User: What chemical problem does this site on Gp47 protein pose for a nanobody?

Model: It combines greasy helix surfaces, an acidic loop and exposed lysines, so a binder must cover hydrocarbon while satisfying nearby charges and backbone groups. The structures and outcomes here are all computed, not measured.

User: The target is MNLEEVKESRLNELEKKYKPIIEAYNDTVEMVNSIEIKDNDSIDIIICKLYILTNNVNVTLKLLSKSEYRINNRKVNSSDISEILNSISKKETNQIKAFAKKQFLNNKKKSIKLC

The starting nanobody, our first reference, is QVQLVESGGGLVQAGGSLRLSCAASGRTLSILAMGWFRQAPGKEREIVGAIEDIIGSTYYADSVRGRVTISRDYAQNTVYLQMNSLKPEDTAVYYCAASSRSNPRRYSEPSFYNYWGQGTQVTVSS

This is the structural model for those sequences.
Amino acid sequence: MNLEEVKESRLNELEKKYKPIIEAYNDTVEMVNSIEIKDNDSIDIIICKLYILTNNVNVTLKLLSKSEYRINNRKVNSSDISEILNSISKKETNQIKAFAKKQFLNNKKKSIKLC
Amino acid sequence: QVQLVESGGGLVQAGGSLRLSCAASGRTLSILAMGWFRQAPGKEREIVGAIEDIIGSTYYADSVRGRVTISRDYAQNTVYLQMNSLKPEDTAVYYCAASSRSNPRRYSEPSFYNYWGQGTQVTVSS
Repeated sequence: MNLEEVKESRLNELEKKYKPIIEAYNDTVEMVNSIEIKDNDSIDIIICKLYILTNNVNVTLKLLSKSEYRINNRKVNSSDISEILNSISKKETNQIKAFAKKQFLNNKKKSIKLC
Repeated sequence: QVQLVESGGGLVQAGGSLRLSCAASGRTLSILAMGWFRQAPGKEREIVGAIEDIIGSTYYADSVRGRVTISRDYAQNTVYLQMNSLKPEDTAVYYCAASSRSNPRRYSEPSFYNYWGQGTQVTVSS
């Protein structure tokens, strides 16, 4: 094996390990920077946008407390937000909903402890 | 649609303090950041400070360094600007502003803000 082949092998290992992380970072930065809550957004879209920005169901709930939004004539709780995010299809075509779903699933994986 | 209503402006002596309030109403879920701008006669509108709703981080213009504090009451949809050690050069019309976007690099830009109050006069006498 020549020196060029050794270098190429090492660079390929680094790319495989780090490129997905860098891409996720860049995609998330772009998404976060682009988020605007528009006047015609449905409550589901607003919840998704807030979850993308906060990365946290409880902080999302706190931000919703600024409004009179209710489910079944009661105040929204964190379980309601989690259920909305969980109900989004994995095949969802709406870019905001799809991103929020992927983020939600990632966070569920991180919260599972190894036995 | 969001409406912003300012209060607390007036005449104050140099070295004094003043607290401005801005109440938001309407579709307040659209608000991700709120801020205060000021405009003296013959000058461009400039940022005083801003606060964003996600984690509550604040931004202050260098010209007011250490003299102002911005705070937010999420339940009442109100932002406050506490101004201390006031100087004659702080004399301006102060505007409350709100944004439906979250971008820390743009908080000093007037174009970042979607909603504006009517302005309240602050006059600092020597």

Numbering is sequential along each chain, and all mutations are in the nanobody. What do T28V, L32N and N103H do?

Model: Thr28 hydrogen-bonds to the backbone of target Lys66, Leu32 rests on target Ile37 and Leu53, and Asn103 grazes target Asn33. The variant is predicted to be strongly deleterious, with no reliable pose. Putting a polar amide against hydrocarbon at 32 may contribute.

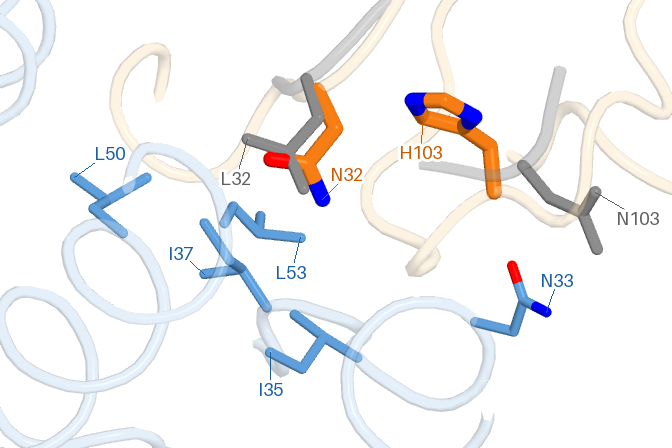
L32N and N103H, overlaid on the reference pose near target Asn33, Ile37 and Leu53, with old side chains gray, new ones orange and target residues blue. These views use one predicted model apiece and draw its polar contacts as dashes; a bond that most other predictions lack is treated as absent in the text.

User: What about D53A, I54F and S102F?

Model: Binder Asp53 forms a salt bridge with target Lys66, Ile54 touches target Leu53 and Thr54, and Ser102 also meets Leu53. The predicted loss is large, and placement is uncertain. Alanine cannot keep the bridge, though any of the three could be responsible.

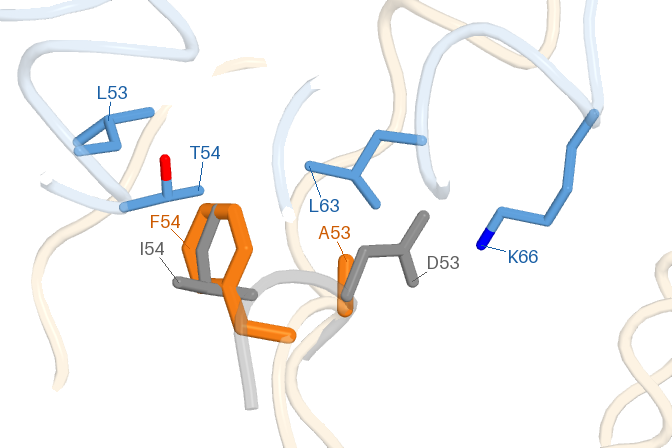
I54F and D53A near target Leu53, Thr54 and Lys66.

User: And L29F with Y115M?

Model: Leu29 nestles among target Ile46, Leu64 and Ser67, while Tyr115 hydrogen-bonds to target Asp39. This variant is predicted to bind far more weakly and has no dependable pose. A ring may fit poorly at 29, and methionine lacks tyrosine's hydroxyl.

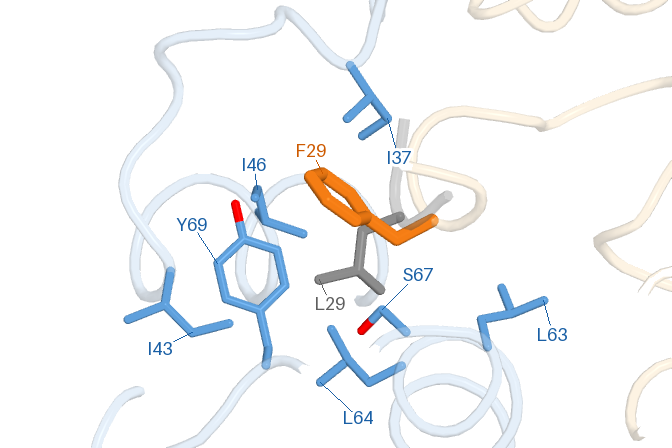
L29F near target Ile46, Leu64 and Ser67.

User: How do R27K and Y115R fare?

Model: Arg27 hydrogen-bonds to the target backbone at Lys38, Asp39 and Asp41, and Tyr115 to Asp39. The pair is predicted to be beneficial and becomes the reference. Lys27 keeps the Asp39 and Asp41 bonds, Arg115 forms a salt bridge with Asp39, and binder Arg101 gains one with target Glu36. Better charge pairing with the acidic loop plausibly helps.

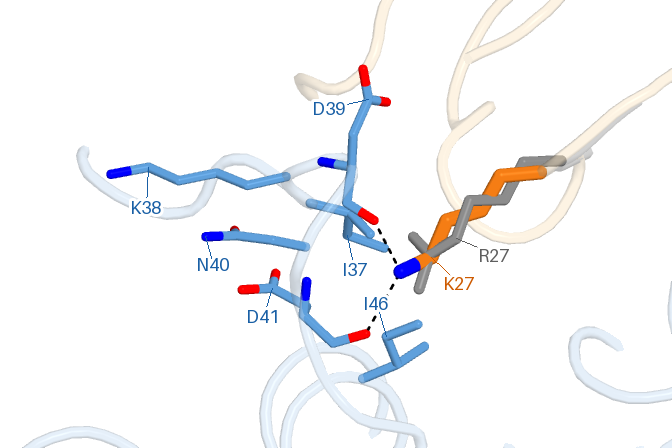
R27K beside target Lys38, Asp39 and Asp41.

User: What happens with K27R, L32I and A33G?

Model: Lys27 holds the target loop at Asp39 and Asp41, Leu32 touches target Ile37, and Ala33 has no lasting contact. Together they are predicted to destabilize the complex greatly. Arg27 regains its backbone bond to target Lys38, but Ile32 only skims its neighbors. Altered branching and a flexible glycine may loosen the binder's first loop, CDR1.

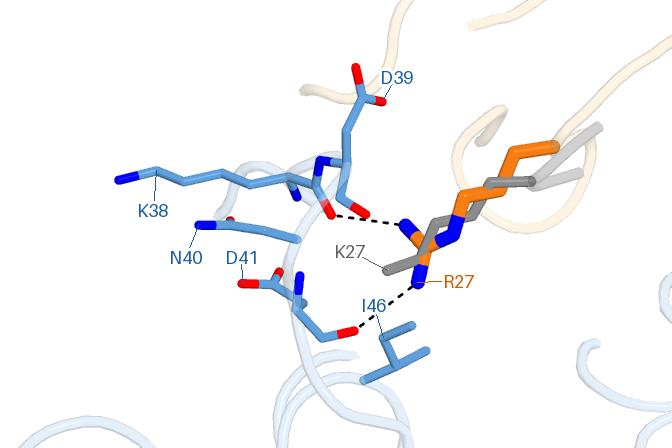
K27R beside target Lys38, Asp39 and Asp41.

User: And T28L, E52D and N103L?

Model: Thr28 bonds to the backbone of target Lys66, while Glu52 and Asn103 have no steady partners. This is a predicted gain, and all three carry forward. Leu28 lies against Lys66, Leu103 against target Asn33, and Asp52 stays out of contact. The added packing may outweigh the lost hydrogen bond.

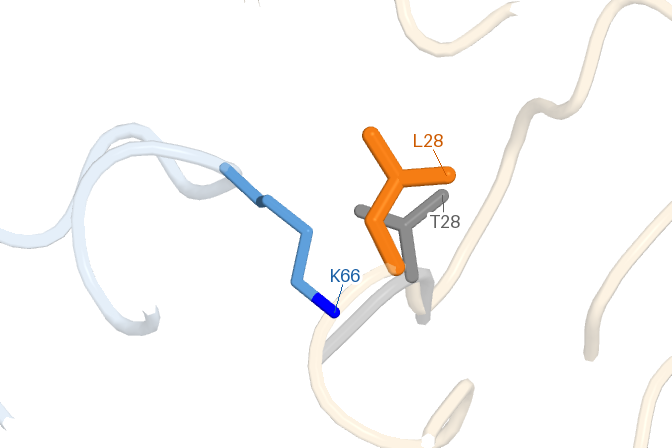
T28L beside target Lys66.

User: What do L29I and I54M do?

Model: Leu29 contacts target Ile46, Leu64, Lys66 and Ser67, and Ile54 contacts target Leu53 and Thr54. The variant is far inferior by the score. Ile29 reaches target Leu50 and Tyr69, and Met54 trades Thr54 for Leu63. Binder Lys27 loses its Asp41 bond and Leu28 leaves Lys66, suggesting that shape matters even between similarly greasy residues.

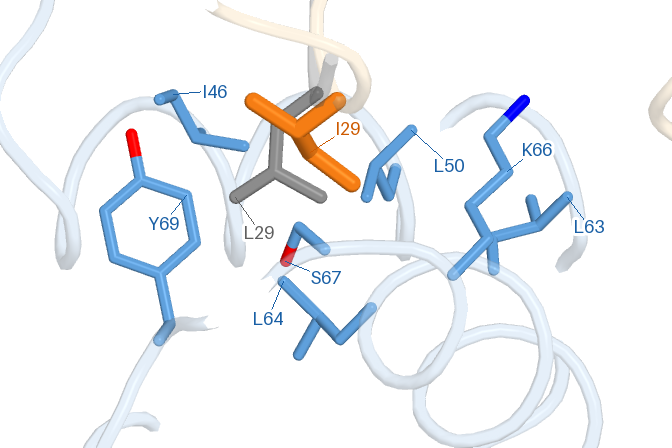
L29I among target Ile46, Leu50, Leu64 and Tyr69.

User: What about S100R with L103N?

Model: Ser100 hydrogen-bonds to target Glu36 and pairs backbones with Ile37, while Leu103 covers target Asn33. Binding is predicted to be weaker. Arg100 keeps the backbone pairing and forms a salt bridge with Glu36, but Asn103 loses contact and binder Arg115 loses its bridge to Asp39. The new charge pair apparently does not compensate.

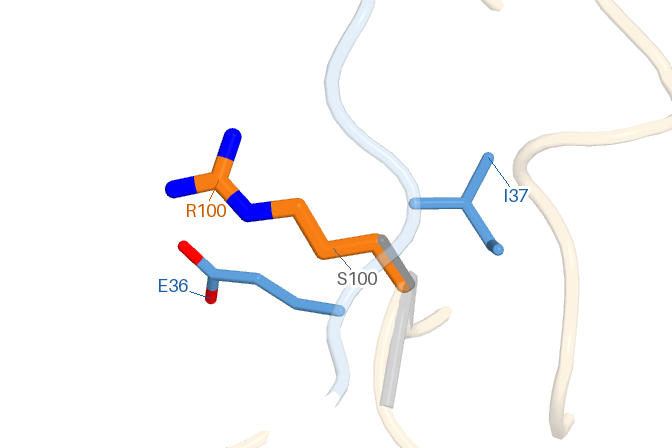
S100R beside target Glu36 and Ile37.

User: And L29K with S100H?

Model: Leu29 occupies the target's Ile46 and Leu64 patch, and Ser100 bonds to target Glu36 and Ile37. A large loss is predicted, without a trustworthy pose. Burying a charge at 29 would be costly, and histidine may crowd the loop.

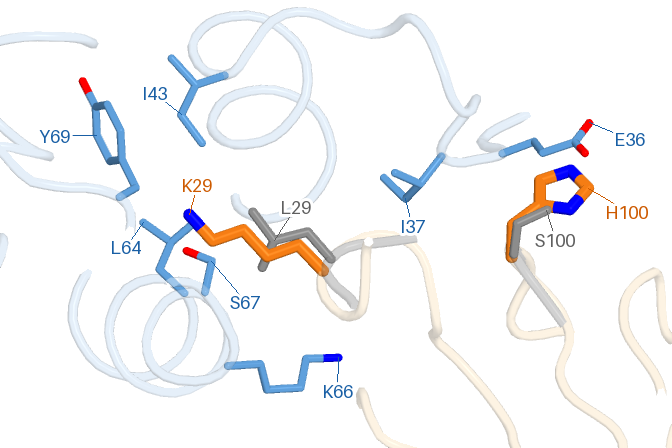
L29K and S100H, overlaid on the reference pose near target Glu36, Ile37 and Leu64.

User: How about S30T and S102F?

Model: Ser30 touches target Ile37, and Ser102 now has no steady partner. The pair is predicted to stabilize the complex and joins the reference. Thr30 stays on Ile37 and Phe102 settles on target Leu53, although Lys27 loses its Asp41 bond. Extra hydrophobic coverage is a likely reason. Since S102F also appears in the earlier loss with D53A and I54F, that result may reflect its partners or background.

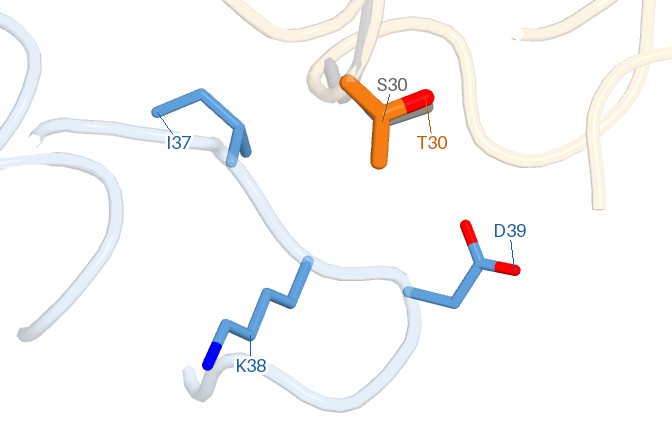
S30T beside target Ile37.

User: What follows from I31L and D53E?

Model: Both binder residues engage target Lys66, Ile31 through its backbone and Asp53 through a salt bridge. The variant is predicted to bind much more weakly. Both interactions persist, so the contacts do not explain the drop.

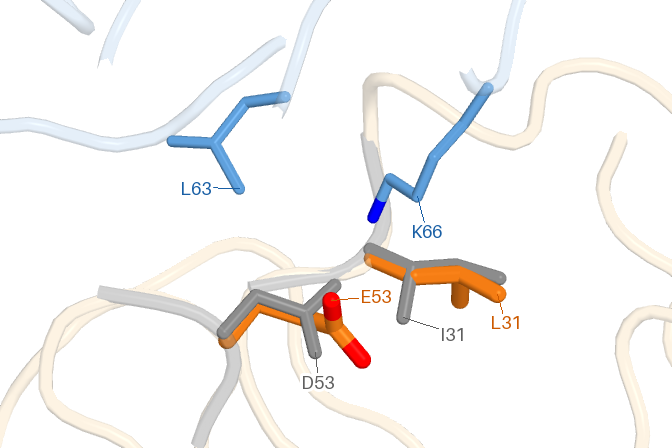
D53E and I31L near target Leu63 and Lys66.

User: And D53E with K27R?

Model: Asp53 pairs with target Lys66, and Lys27 bonds to the backbone of target Asp39. This combination is inferior by the score. Glu53 keeps the bridge and Arg27 adds a bond to target Asp41, but framework Tyr74 leaves target Lys62. Both Glu53 variants lose ground, hinting that the shorter acid fits better.

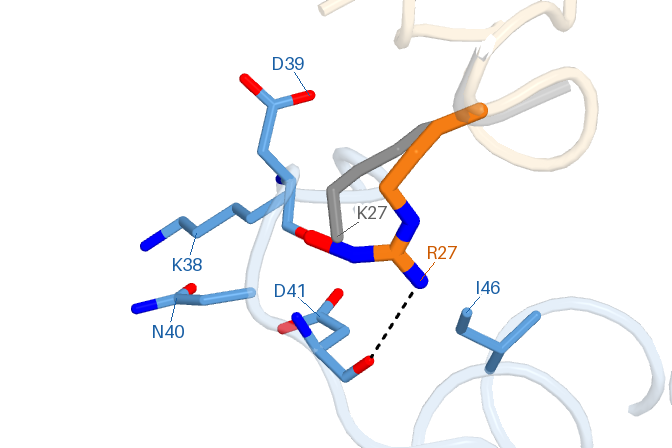
K27R near target Asp39 and Asp41.

User: What about L28Y, L32M and S100G?

Model: Leu28 now only brushes target Lys66, Leu32 rests on target Ile37, and Ser100 bonds to Glu36 and Ile37. The set is predicted to be highly deleterious, leaving the pose unresolved. Glycine removes a hydroxyl and may loosen the backbone pairing, but its share is unknown.

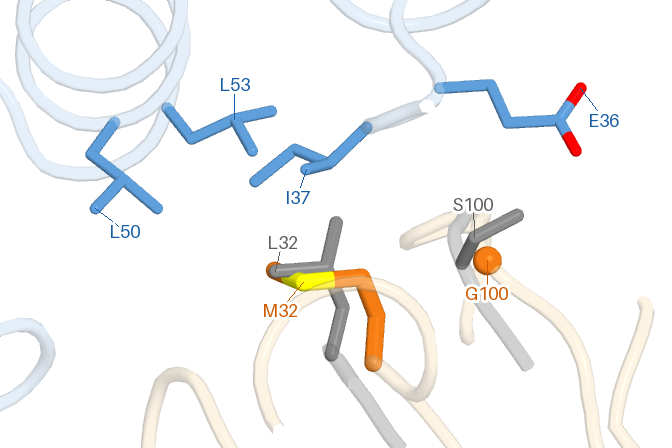
L32M and S100G near target Glu36, Ile37 and Leu53.

User: And L29Q with L32F?

Model: Leu29 sits against target Ile46 and Leu64, and Leu32 against Ile37. The predicted loss is severe, and no convincing pose emerges. Polarity at 29 or bulk at 32 could spoil the hydrophobic fit.

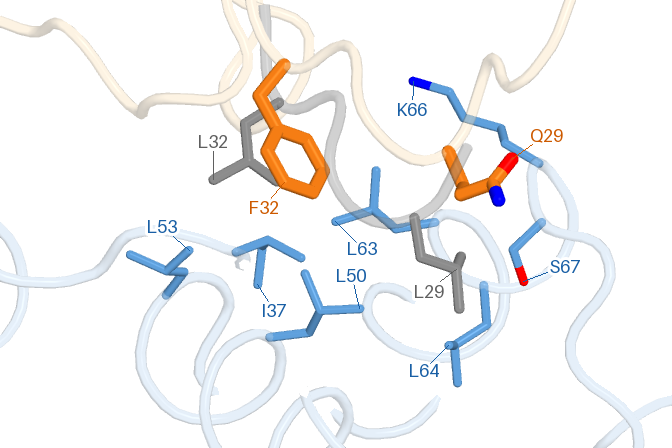
L29Q and L32F near target Ile37, Leu53 and Leu64.

User: How do K27Y and L29Y compare?

Model: Lys27 bonds to target Asp39, and Leu29 lies in the target's Ile46 and Leu64 patch. The pair is predicted to destabilize the complex. Tyr27 touches Asp39 without the bond, while Tyr29 contacts target Ile37 and Ile46 and bonds to the Asp39 backbone. Its contacts with Leu64, Lys66 and Ser67 are gone, suggesting that the ring fits leucine's place poorly.

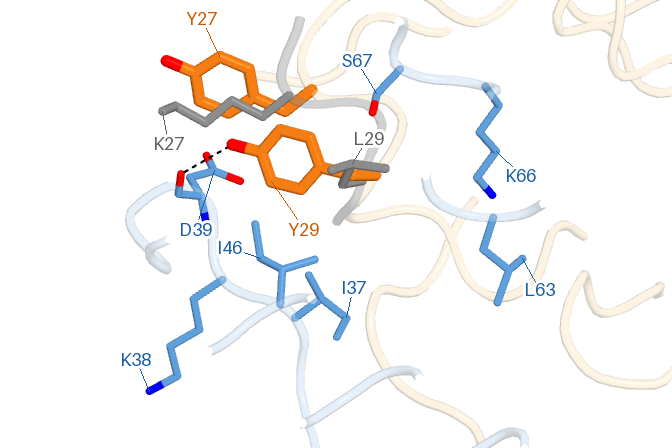
L29Y and K27Y near target Ile37, Asp39 and Ile46.

User: What do K27L, R101K and N114S do?

Model: Lys27 bonds to target Asp39, Arg101 forms a salt bridge with target Glu36, and Asn114 grazes Glu36. The variant is predicted to be neutral, so the reference stays. Leu27 and Lys101 keep their packing but lose those polar links, and Ser114 makes no steady contact. The links may be dispensable, or offset by a new bond from the binder's Leu28 backbone to target Lys66.

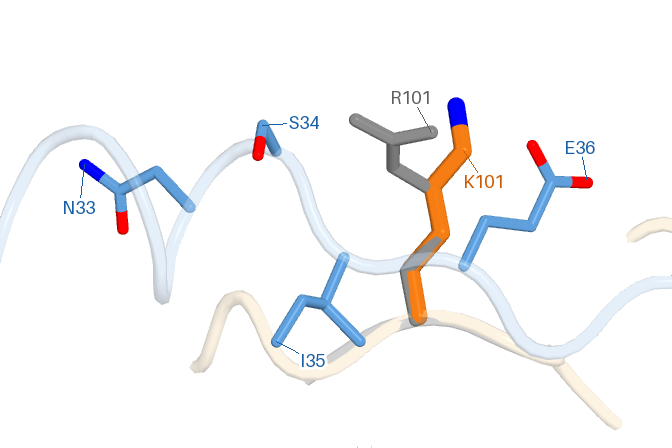
R101K near target Ile35 and Glu36.

User: And L28I, R101N and L103F?

Model: Leu28 skims target Lys66, Arg101 lies along target Glu36 and pairs with its charge, and Leu103 covers target Asn33. The result is a predicted loss. Ile28 leans on Lys66 while binder Leu29 loses that contact, and Asn101 and Phe103 scarcely reach the target. Thinner packing may be the cause.

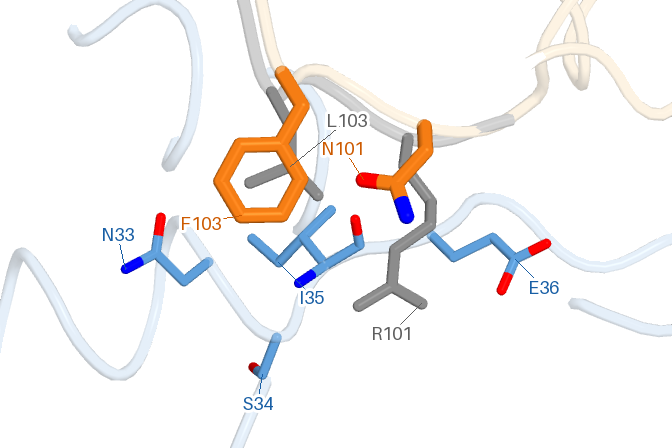
R101N and L103F near target Asn33, Ile35 and Glu36.

User: Which design is best overall?

Model: The one carrying R27K, T28L, S30T, E52D, S102F, N103L and Y115R. It is far superior to the start by the score, with a confidently predicted interface.

Its sequence is QVQLVESGGGLVQAGGSLRLSCAASGKLLTILAMGWFRQAPGKEREIVGAIDDIIGSTYYADSVRGRVTISRDYAQNTVYLQMNSLKPEDTAVYYCAASSRFLPRRYSEPSFYNRWGQGTQVTVSS

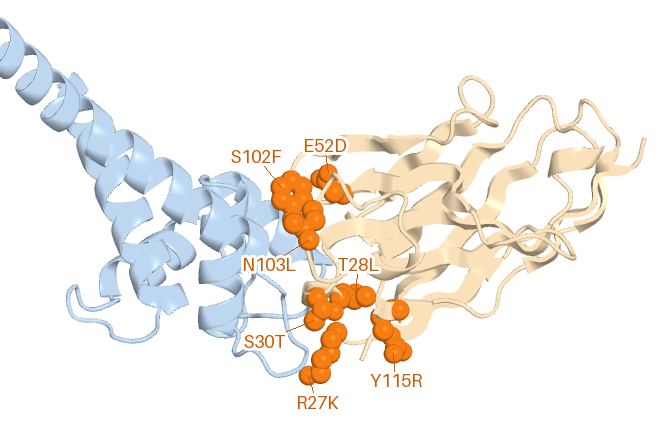
The final complex, with the target pale blue, the binder pale orange and side chains that differ from the start as orange spheres.

User: So what does this target want from a binder?

Model: The predictions favor closely fitted hydrophobic side chains: binder Leu29 against target Ile46 and Leu64, Thr30 and Leu32 against Ile37, and Ile54 and Phe102 against Leu53. Binder Leu103 adds packing on target Asn33.

Around these, they favor binder Asp53 and the Ile31 backbone engaging target Lys66, a small Ser100 bonding to target Glu36 and Ile37, and a long basic residue at 101 along Glu36. Position 27 appears more tolerant. Arg115 arrives with a gain, but its salt bridge is absent from the final interface.

They argue against polar, aromatic or differently branched replacements for the leucines at 29 and 32, and against lengthening Asp53. Because the mutations always come in groups, each preference remains an inference.